The target is Glycosyl transferase family 28 C-terminal domain-containing protein.

Target sequence: MIFVTVGTVQFNDLVKKIDEIAKSSKEEFLIQIGEGKYIPKHCKWFRFKVPLTEYFKKSKLVITHGGAGTLFECLNLGVRIIAVPNLGAKASHQLDLVYELDKAGYIIMSDLENLEKAIYDKKNLKEYVKVKCTIDKVIENFLNISSS

Starting minibinder sequence: PSEEEKFENALIKEAKELGVNVNIFGGQYRQEEEYKEIMELAVEIKKRLKELDEDYAKIVKEAIIEGLKKGKPPKEVLEEAKELIEFLEELEKQ

Predicted starting complex, target first:
Amino acid sequence: MIFVTVGTVQFNDLVKKIDEIAKSSKEEFLIQIGEGKYIPKHCKWFRFKVPLTEYFKKSKLVITHGGAGTLFECLNLGVRIIAVPNLGAKASHQLDLVYELDKAGYIIMSDLENLEKAIYDKKNLKEYVKVKCTIDKVIENFLNISSS
Amino acid sequence: PSEEEKFENALIKEAKELGVNVNIFGGQYRQEEEYKEIMELAVEIKKRLKELDEDYAKIVKEAIIEGLKKGKPPKEVLEEAKELIEFLEELEKQ
């Protein structure tokens, strides 16, 4: 199964593109369309569900708008990710994060034009291992405690 | 910079010391459920420590160090430190 999420807002262009791809594909697609008005004709869909964890676990690929929560949940589960940034969105930090994750080899960043190619890409991605932050050191540095 | 920014700068410093990508490291930790709570507690404690008698502030800092060294959850350590500050502030009024 391929799971697609646009989060809770709208991203009709992504939903339309996935629907077009699904029309001719043997892959099973499920799309969270959020507030979007475009209703898929060739794949299953829903608007809002919490949590999404079981959909991520069942999927061989997750396609996302690039929300940081979705990205790191999928990375921590070891699920293959394509991020299609919603450039009309107000989240420039999401674009920076997507760019750096792609550059590091953890995910595939795509636009709509290259999305079908990205779906069938067999590129090897790095396994994401969460870097252990010693939050203790952050606290010590911030409070100017002598042990740091 | 705001105290919140100073706390985030300490997070960035940790990323640099670990030799990891700052955006990926920061993005991961900002998703942690307790991160904001820990930052808010630390900011409050820093402000209140500046207003305490220096010997009392030293006692609080040592309690934080000891709790972290014992492996207690950082949020718990800071909450206990806040309670200790409240006790010491009351002593200053006497």

All structures and binding changes here are predictions from a computational model, not measurements.

We begin by changing G to A at position 27, in binder helix 2, where the glycine only grazes target F72. The predicted affinity of this mutant roughly equals that of the starting design, which remains the current lead. The added methyl group rests against target F72 and L97, so there is room for it, but it seems to add little alone.

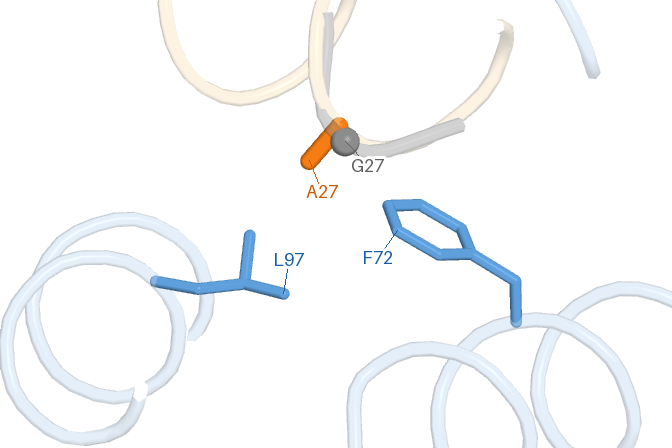
G to A at position 27 beside target F72 and L97, with the old side chain gray, the new one orange and target residues blue. Dashes in these pictures mark polar contacts in a single prediction; only those that persist from model to model count as bonds in the text.

The next mutant changes E to L at position 3 and I to V at position 24. E3, in helix 1, brushes target F142, while I24, in helix 2, lies against target F72, E100, L101 and Y106. The effect on binding: probable impairment. No reliable pose emerges. Shorter valine may underfill the space around I24, though the two changes cannot be separated.

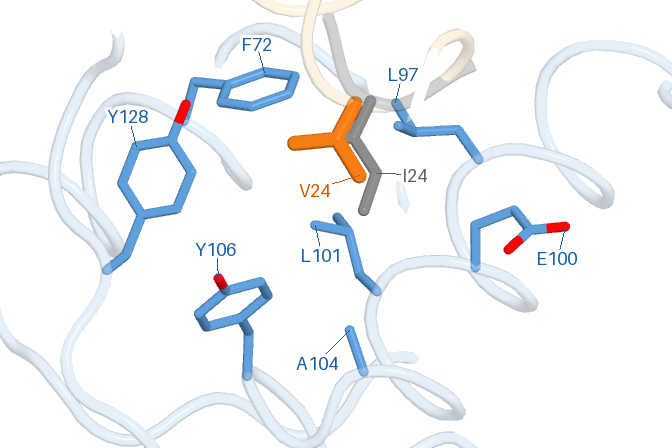
I to V at position 24, with target F72, L97, E100, L101 and Y106 among the residues shown.

Now consider Y to Q at position 29, in helix 2. The tyrosine packs against target C133 and hydrogen bonds to the backbone of V131 and C133. Against the current lead, this mutant loses heavily on predicted affinity. It cannot be placed with confidence, but glutamine can still form hydrogen bonds, so the missing ingredient may be the ring's nonpolar surface.

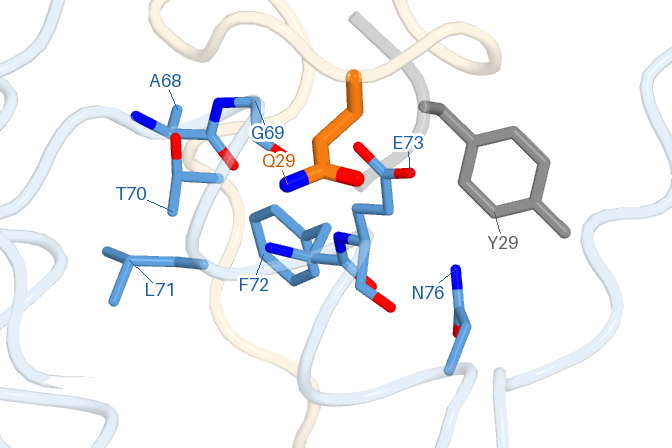
Y to Q at position 29, overlaid on the earlier pose, with target A68, G69, F72 and nearby residues.

Another mutant pairs G to A at position 27, the glycine near target F72, with Y to L at position 29, the tyrosine on target C133. These substitutions enhance predicted affinity, and both are carried into a new lead. A27 again meets target F72 and L97, while L29 gives up the backbone hydrogen bonds and contacts target I135. Since A27 was neutral alone, leucine is the likelier source of the gain, perhaps with alanine's help. Hydrophobic fit appears to matter more here than hydrogen bonding.

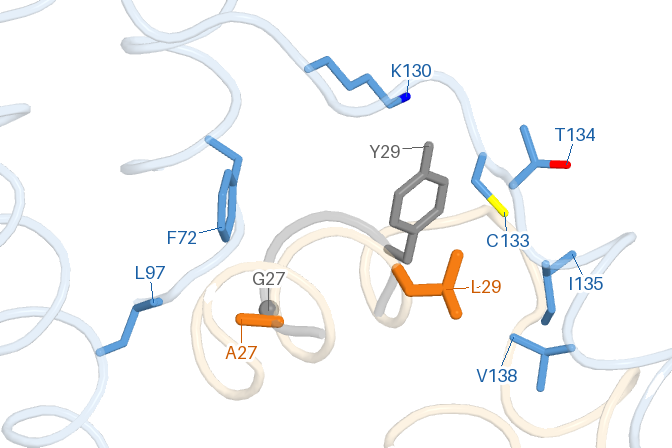
Y to L at position 29 and G to A at position 27, with target residues including F72, L97, C133 and I135.

Next comes L to E at position 29, replacing the leucine that touches target I135. The affinity predicted with glutamate trails far behind that of the current lead, and no dependable pose is found. Burying a charge against nonpolar surface is costly, a likely explanation that agrees with the result for polar glutamine.

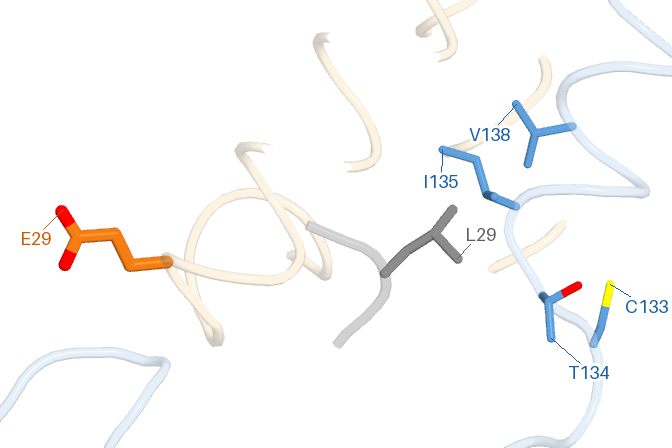
L to E at position 29, overlaid on the earlier pose, with target C133, T134, I135 and V138.

Take F to Y at position 7, A to Y at position 10 and Q to E at position 28. In helix 1, F7 contacts target I135, V138 and F142, and A10 contacts N141 and F142. Q28, in helix 2, lies on target F72 and K130 and hydrogen bonds to Y128 and the V131 backbone. The effect on binding: probably a wash, so the lead stands. E28 keeps the bond to target Y128, adds one to N76 and forms a salt bridge with K130, but loses V131. Y7 loses target I135, and Y10 finds no new partners. Gains and losses may cancel.

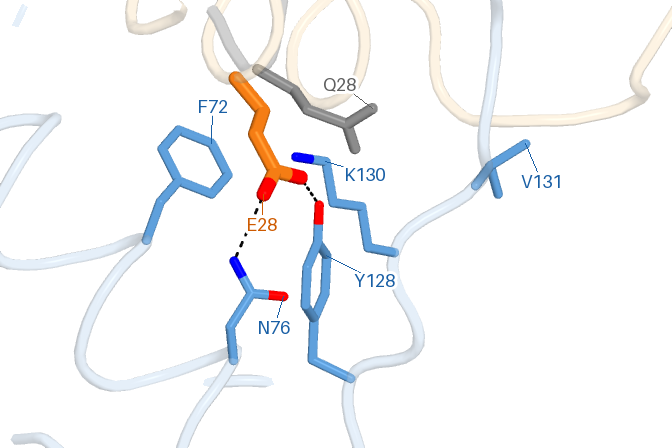
Q to E at position 28, with target F72, N76, Y128, K130 and V131.

In helix 3, we change V to W at position 43 and K to I at position 46. Both original residues touch target F142, and K46 also reaches L143. Against the current lead, the mutant loses on predicted affinity. The new side chains keep the same partners, while the contact with target L143 passes from binder I45 to I64. These contacts do not explain the loss, but extra hydrophobicity is clearly no guarantee of improvement.

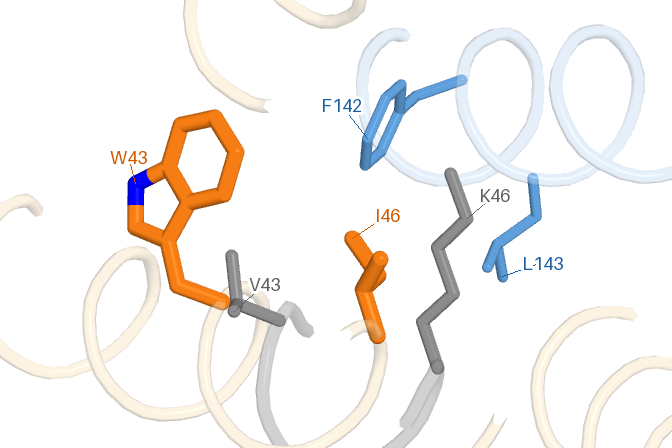
V to W at position 43 and K to I at position 46, with target F142 and L143.

Back in helix 2, N changes to L at position 23, where asparagine rests against target E100. The substitution enhances predicted affinity and joins the lead. Leucine touches target D96 and L97 as well as E100. It probably helps by covering nonpolar L97, and it also favors a helix more than asparagine does.

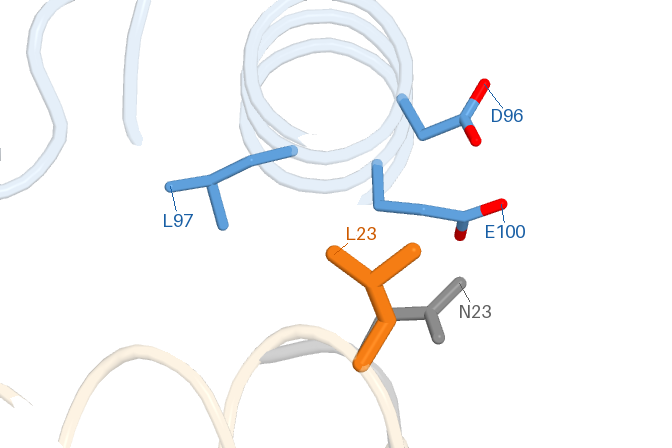
N to L at position 23, with target D96, L97 and E100.

The following mutant has E to S at position 3, E to D at position 17 and Q to R at position 31. In helix 1, E3 and E17 only skim target F142 and N141, respectively. Q31, in helix 2, contacts target A68 and hydrogen bonds to the G69 backbone. The mutant's predicted affinity trails that of the current lead. S3 stays marginal, D17 has no stable contact, and R31 spreads over target A68, G69 and F72 without the hydrogen bond. That lost bond is a plausible cause, though an untested one.

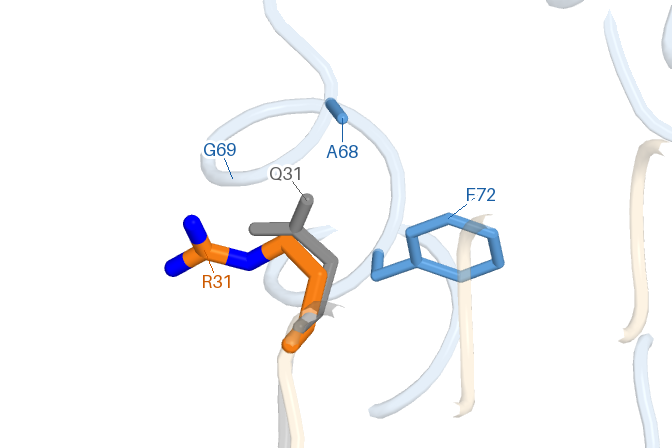
Q to R at position 31, with target A68, G69 and F72.

Now E changes to D at position 3, where glutamate just reaches target F142. The effect on binding: probably none to speak of, and the change is not kept. Aspartate makes the same glancing contact with the same charge, as might be expected of a residue on the rim of the interface.

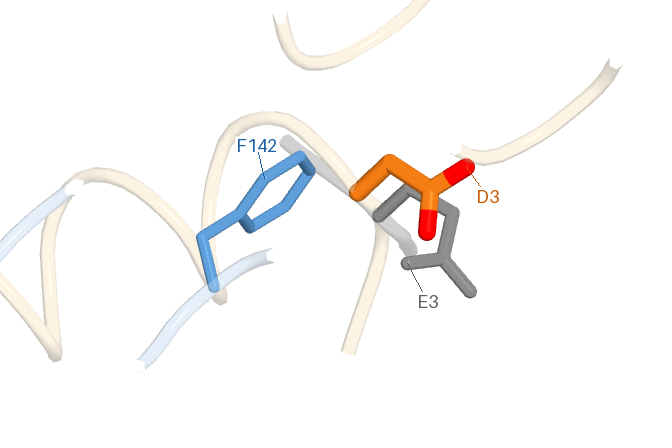
E to D at position 3, beside target F142.

Consider F to M at position 7 with E to N at position 32. F7 here contacts target V138 and F142, and E32, in the loop after helix 2, forms a salt bridge with target K130. Against the current lead, this mutant roughly ties on predicted affinity and is set aside. M7 retains only target F142, and N32 makes no lasting contact. The salt bridge seems dispensable, although new contacts elsewhere, such as binder Y35 on target C133, could compensate.

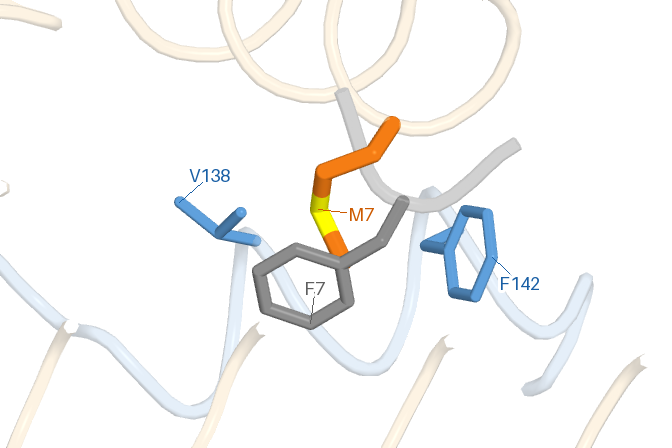
F to M at position 7, with target V138 and F142.

We next combine A to L at position 10, G to L at position 26 and I to A at position 65. A10 touches target N141 and F142, G26 in helix 2 has no steady partner, and I65 in helix 4 contacts target I145 and S147. The substitutions enhance predicted affinity, and all three enter the lead. L10 extends to target V138, L26 still lacks a stable contact, and A65 only brushes target E140 and I145. Binder K61 gains a hydrogen bond to the target N144 backbone, and binder L68 gains target I139. Better packing at position 10 or a steadier helix without glycine could contribute, but no change is isolated.

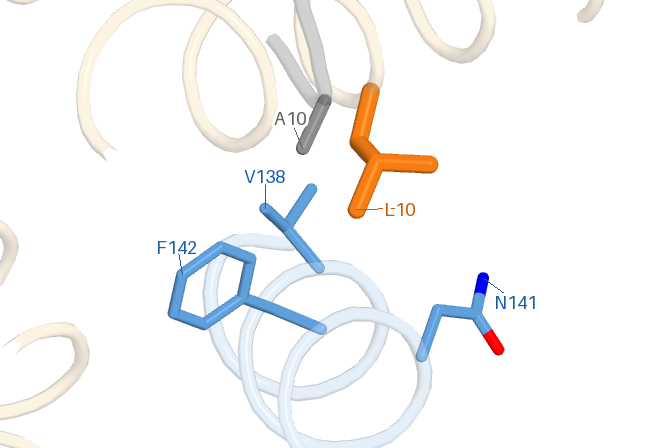
A to L at position 10, with target V138, N141 and F142.

Another mutant carries N to D at position 21, Q to L at position 28 and V to K at position 43. N21, in the loop before helix 2, hydrogen bonds to target E100. Q28 bonds to target Y128 while lying on F72 and K130, and V43 touches target F142. The predicted affinity falls far below that of the current lead, with no trustworthy pose. Any of the three could be responsible: aspartate may repel target E100, leucine cannot bond to Y128, and lysine brings charge near F142.

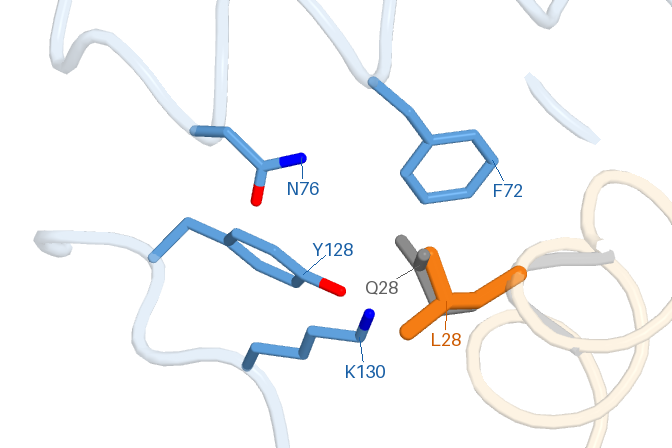
Q to L at position 28, with target F72, N76, Y128 and K130.

Now take L to N at position 23, L to F at position 29 and L to F at position 68. L23 contacts target D96 and L97, L29 now sits on target C133, and binder L68, in helix 4, meets target D136, I139 and E140. The effect on binding: probable severe impairment. N23 loses target D96 and L97 and only grazes E100, while both phenylalanines keep the leucines' partners. Undoing the earlier gain at position 23 likely explains part of the drop, and the bulkier rings may also fit less well.

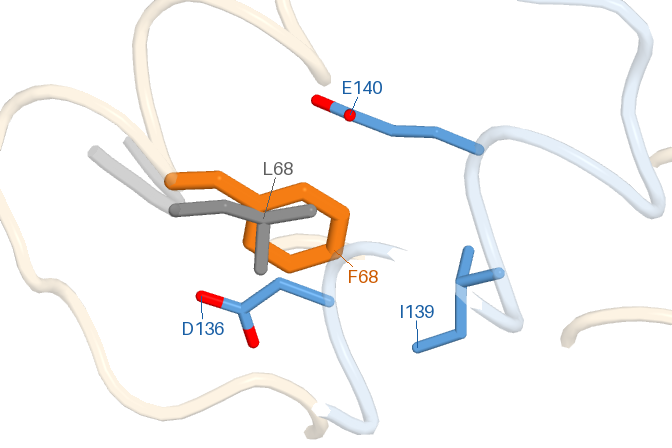
L to F at binder position 68, with target D136, I139 and E140.

Next are Q to R at position 28, Y to R at position 35 and P to L at position 74. Q28 holds its bond to target Y128 beside K130. Y35, in helix 3, skims target I135, and P74, in helix 5, packs against it. Against the current lead, the mutant loses by a wide margin on predicted affinity. R28 bonds to the target V131 backbone instead of Y128, R35 grazes target C133, and L74 shifts to target D136. A positive charge beside target K130 may be unfavorable, as may the disturbed packing around I135.

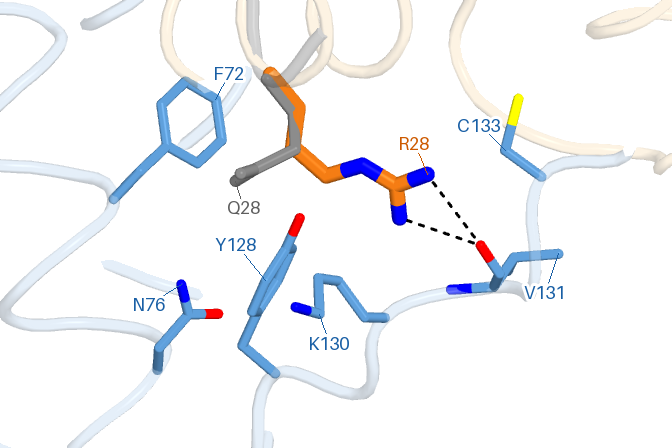
Q to R at position 28, with target residues including F72, Y128, K130 and V131.

Consider also F to W at position 7, Q to W at position 28 and Q to Y at position 31. F7 covers target I135, V138, I139 and F142. Both glutamines touch target F72, with Q28 bonded to Y128 and Q31 to the G69 backbone. These substitutions sharply reduce predicted affinity. W7 keeps its partners, but W28 and Y31 make neither hydrogen bond, and binder I24 loses target F72. The large rings may crowd this region, though the blame cannot be divided.

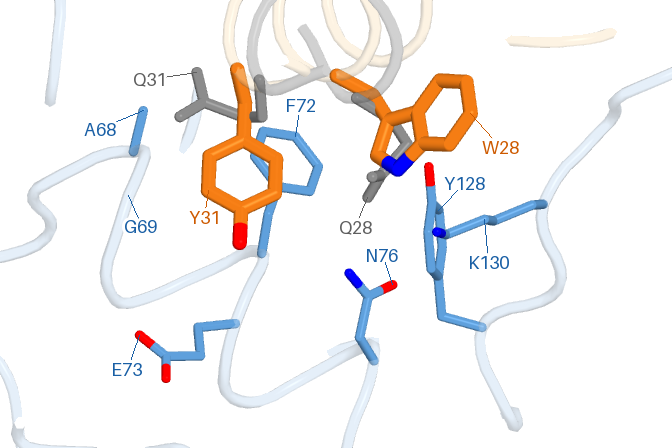
Q to W at position 28 and Q to Y at position 31, with target residues including G69, F72, Y128 and K130.

The best design overall is therefore the current lead, with L10, L23, L26, A27, L29 and A65. It is predicted to bind far better than the starting design, with a confidently modelled interface.

Final sequence: PSEEEKFENLLIKEAKELGVNVLIFLAQLRQEEEYKEIMELAVEIKKRLKELDEDYAKIVKEAIAEGLKKGKPPKEVLEEAKELIEFLEELEKQ

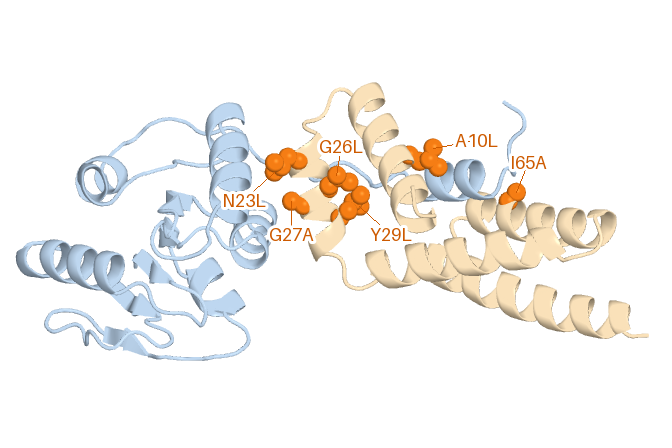
The final complex, with the target pale blue, the binder pale orange and the changed side chains as orange spheres.

For this target, the predictions favor nonpolar packing in two regions. Binder helix 2 covers target F72, L97 and L101 with L23, I24 and A27, and places L29 by target C133. The evidence is clearest for leucine at positions 23 and 29. The other region, target I135, V138, I139, F142, L143 and I145, is covered by binder F7, L10, I38, V43, K46, I64, L68, P74 and their neighbors.

Among polar contacts, the predictions favor keeping binder N21 bonded to target E100, Q31 to the G69 backbone, and glutamine or glutamate at position 28 to Y128, although these lessons come from combined changes. Position 3 tolerates aspartate, and the salt bridge from position 32 appears optional. Avoid glutamine or glutamate at position 29, and be wary of shortening I24, of leucine, arginine or tryptophan at position 28, and of adding bulk where the existing side chain already reaches its partners.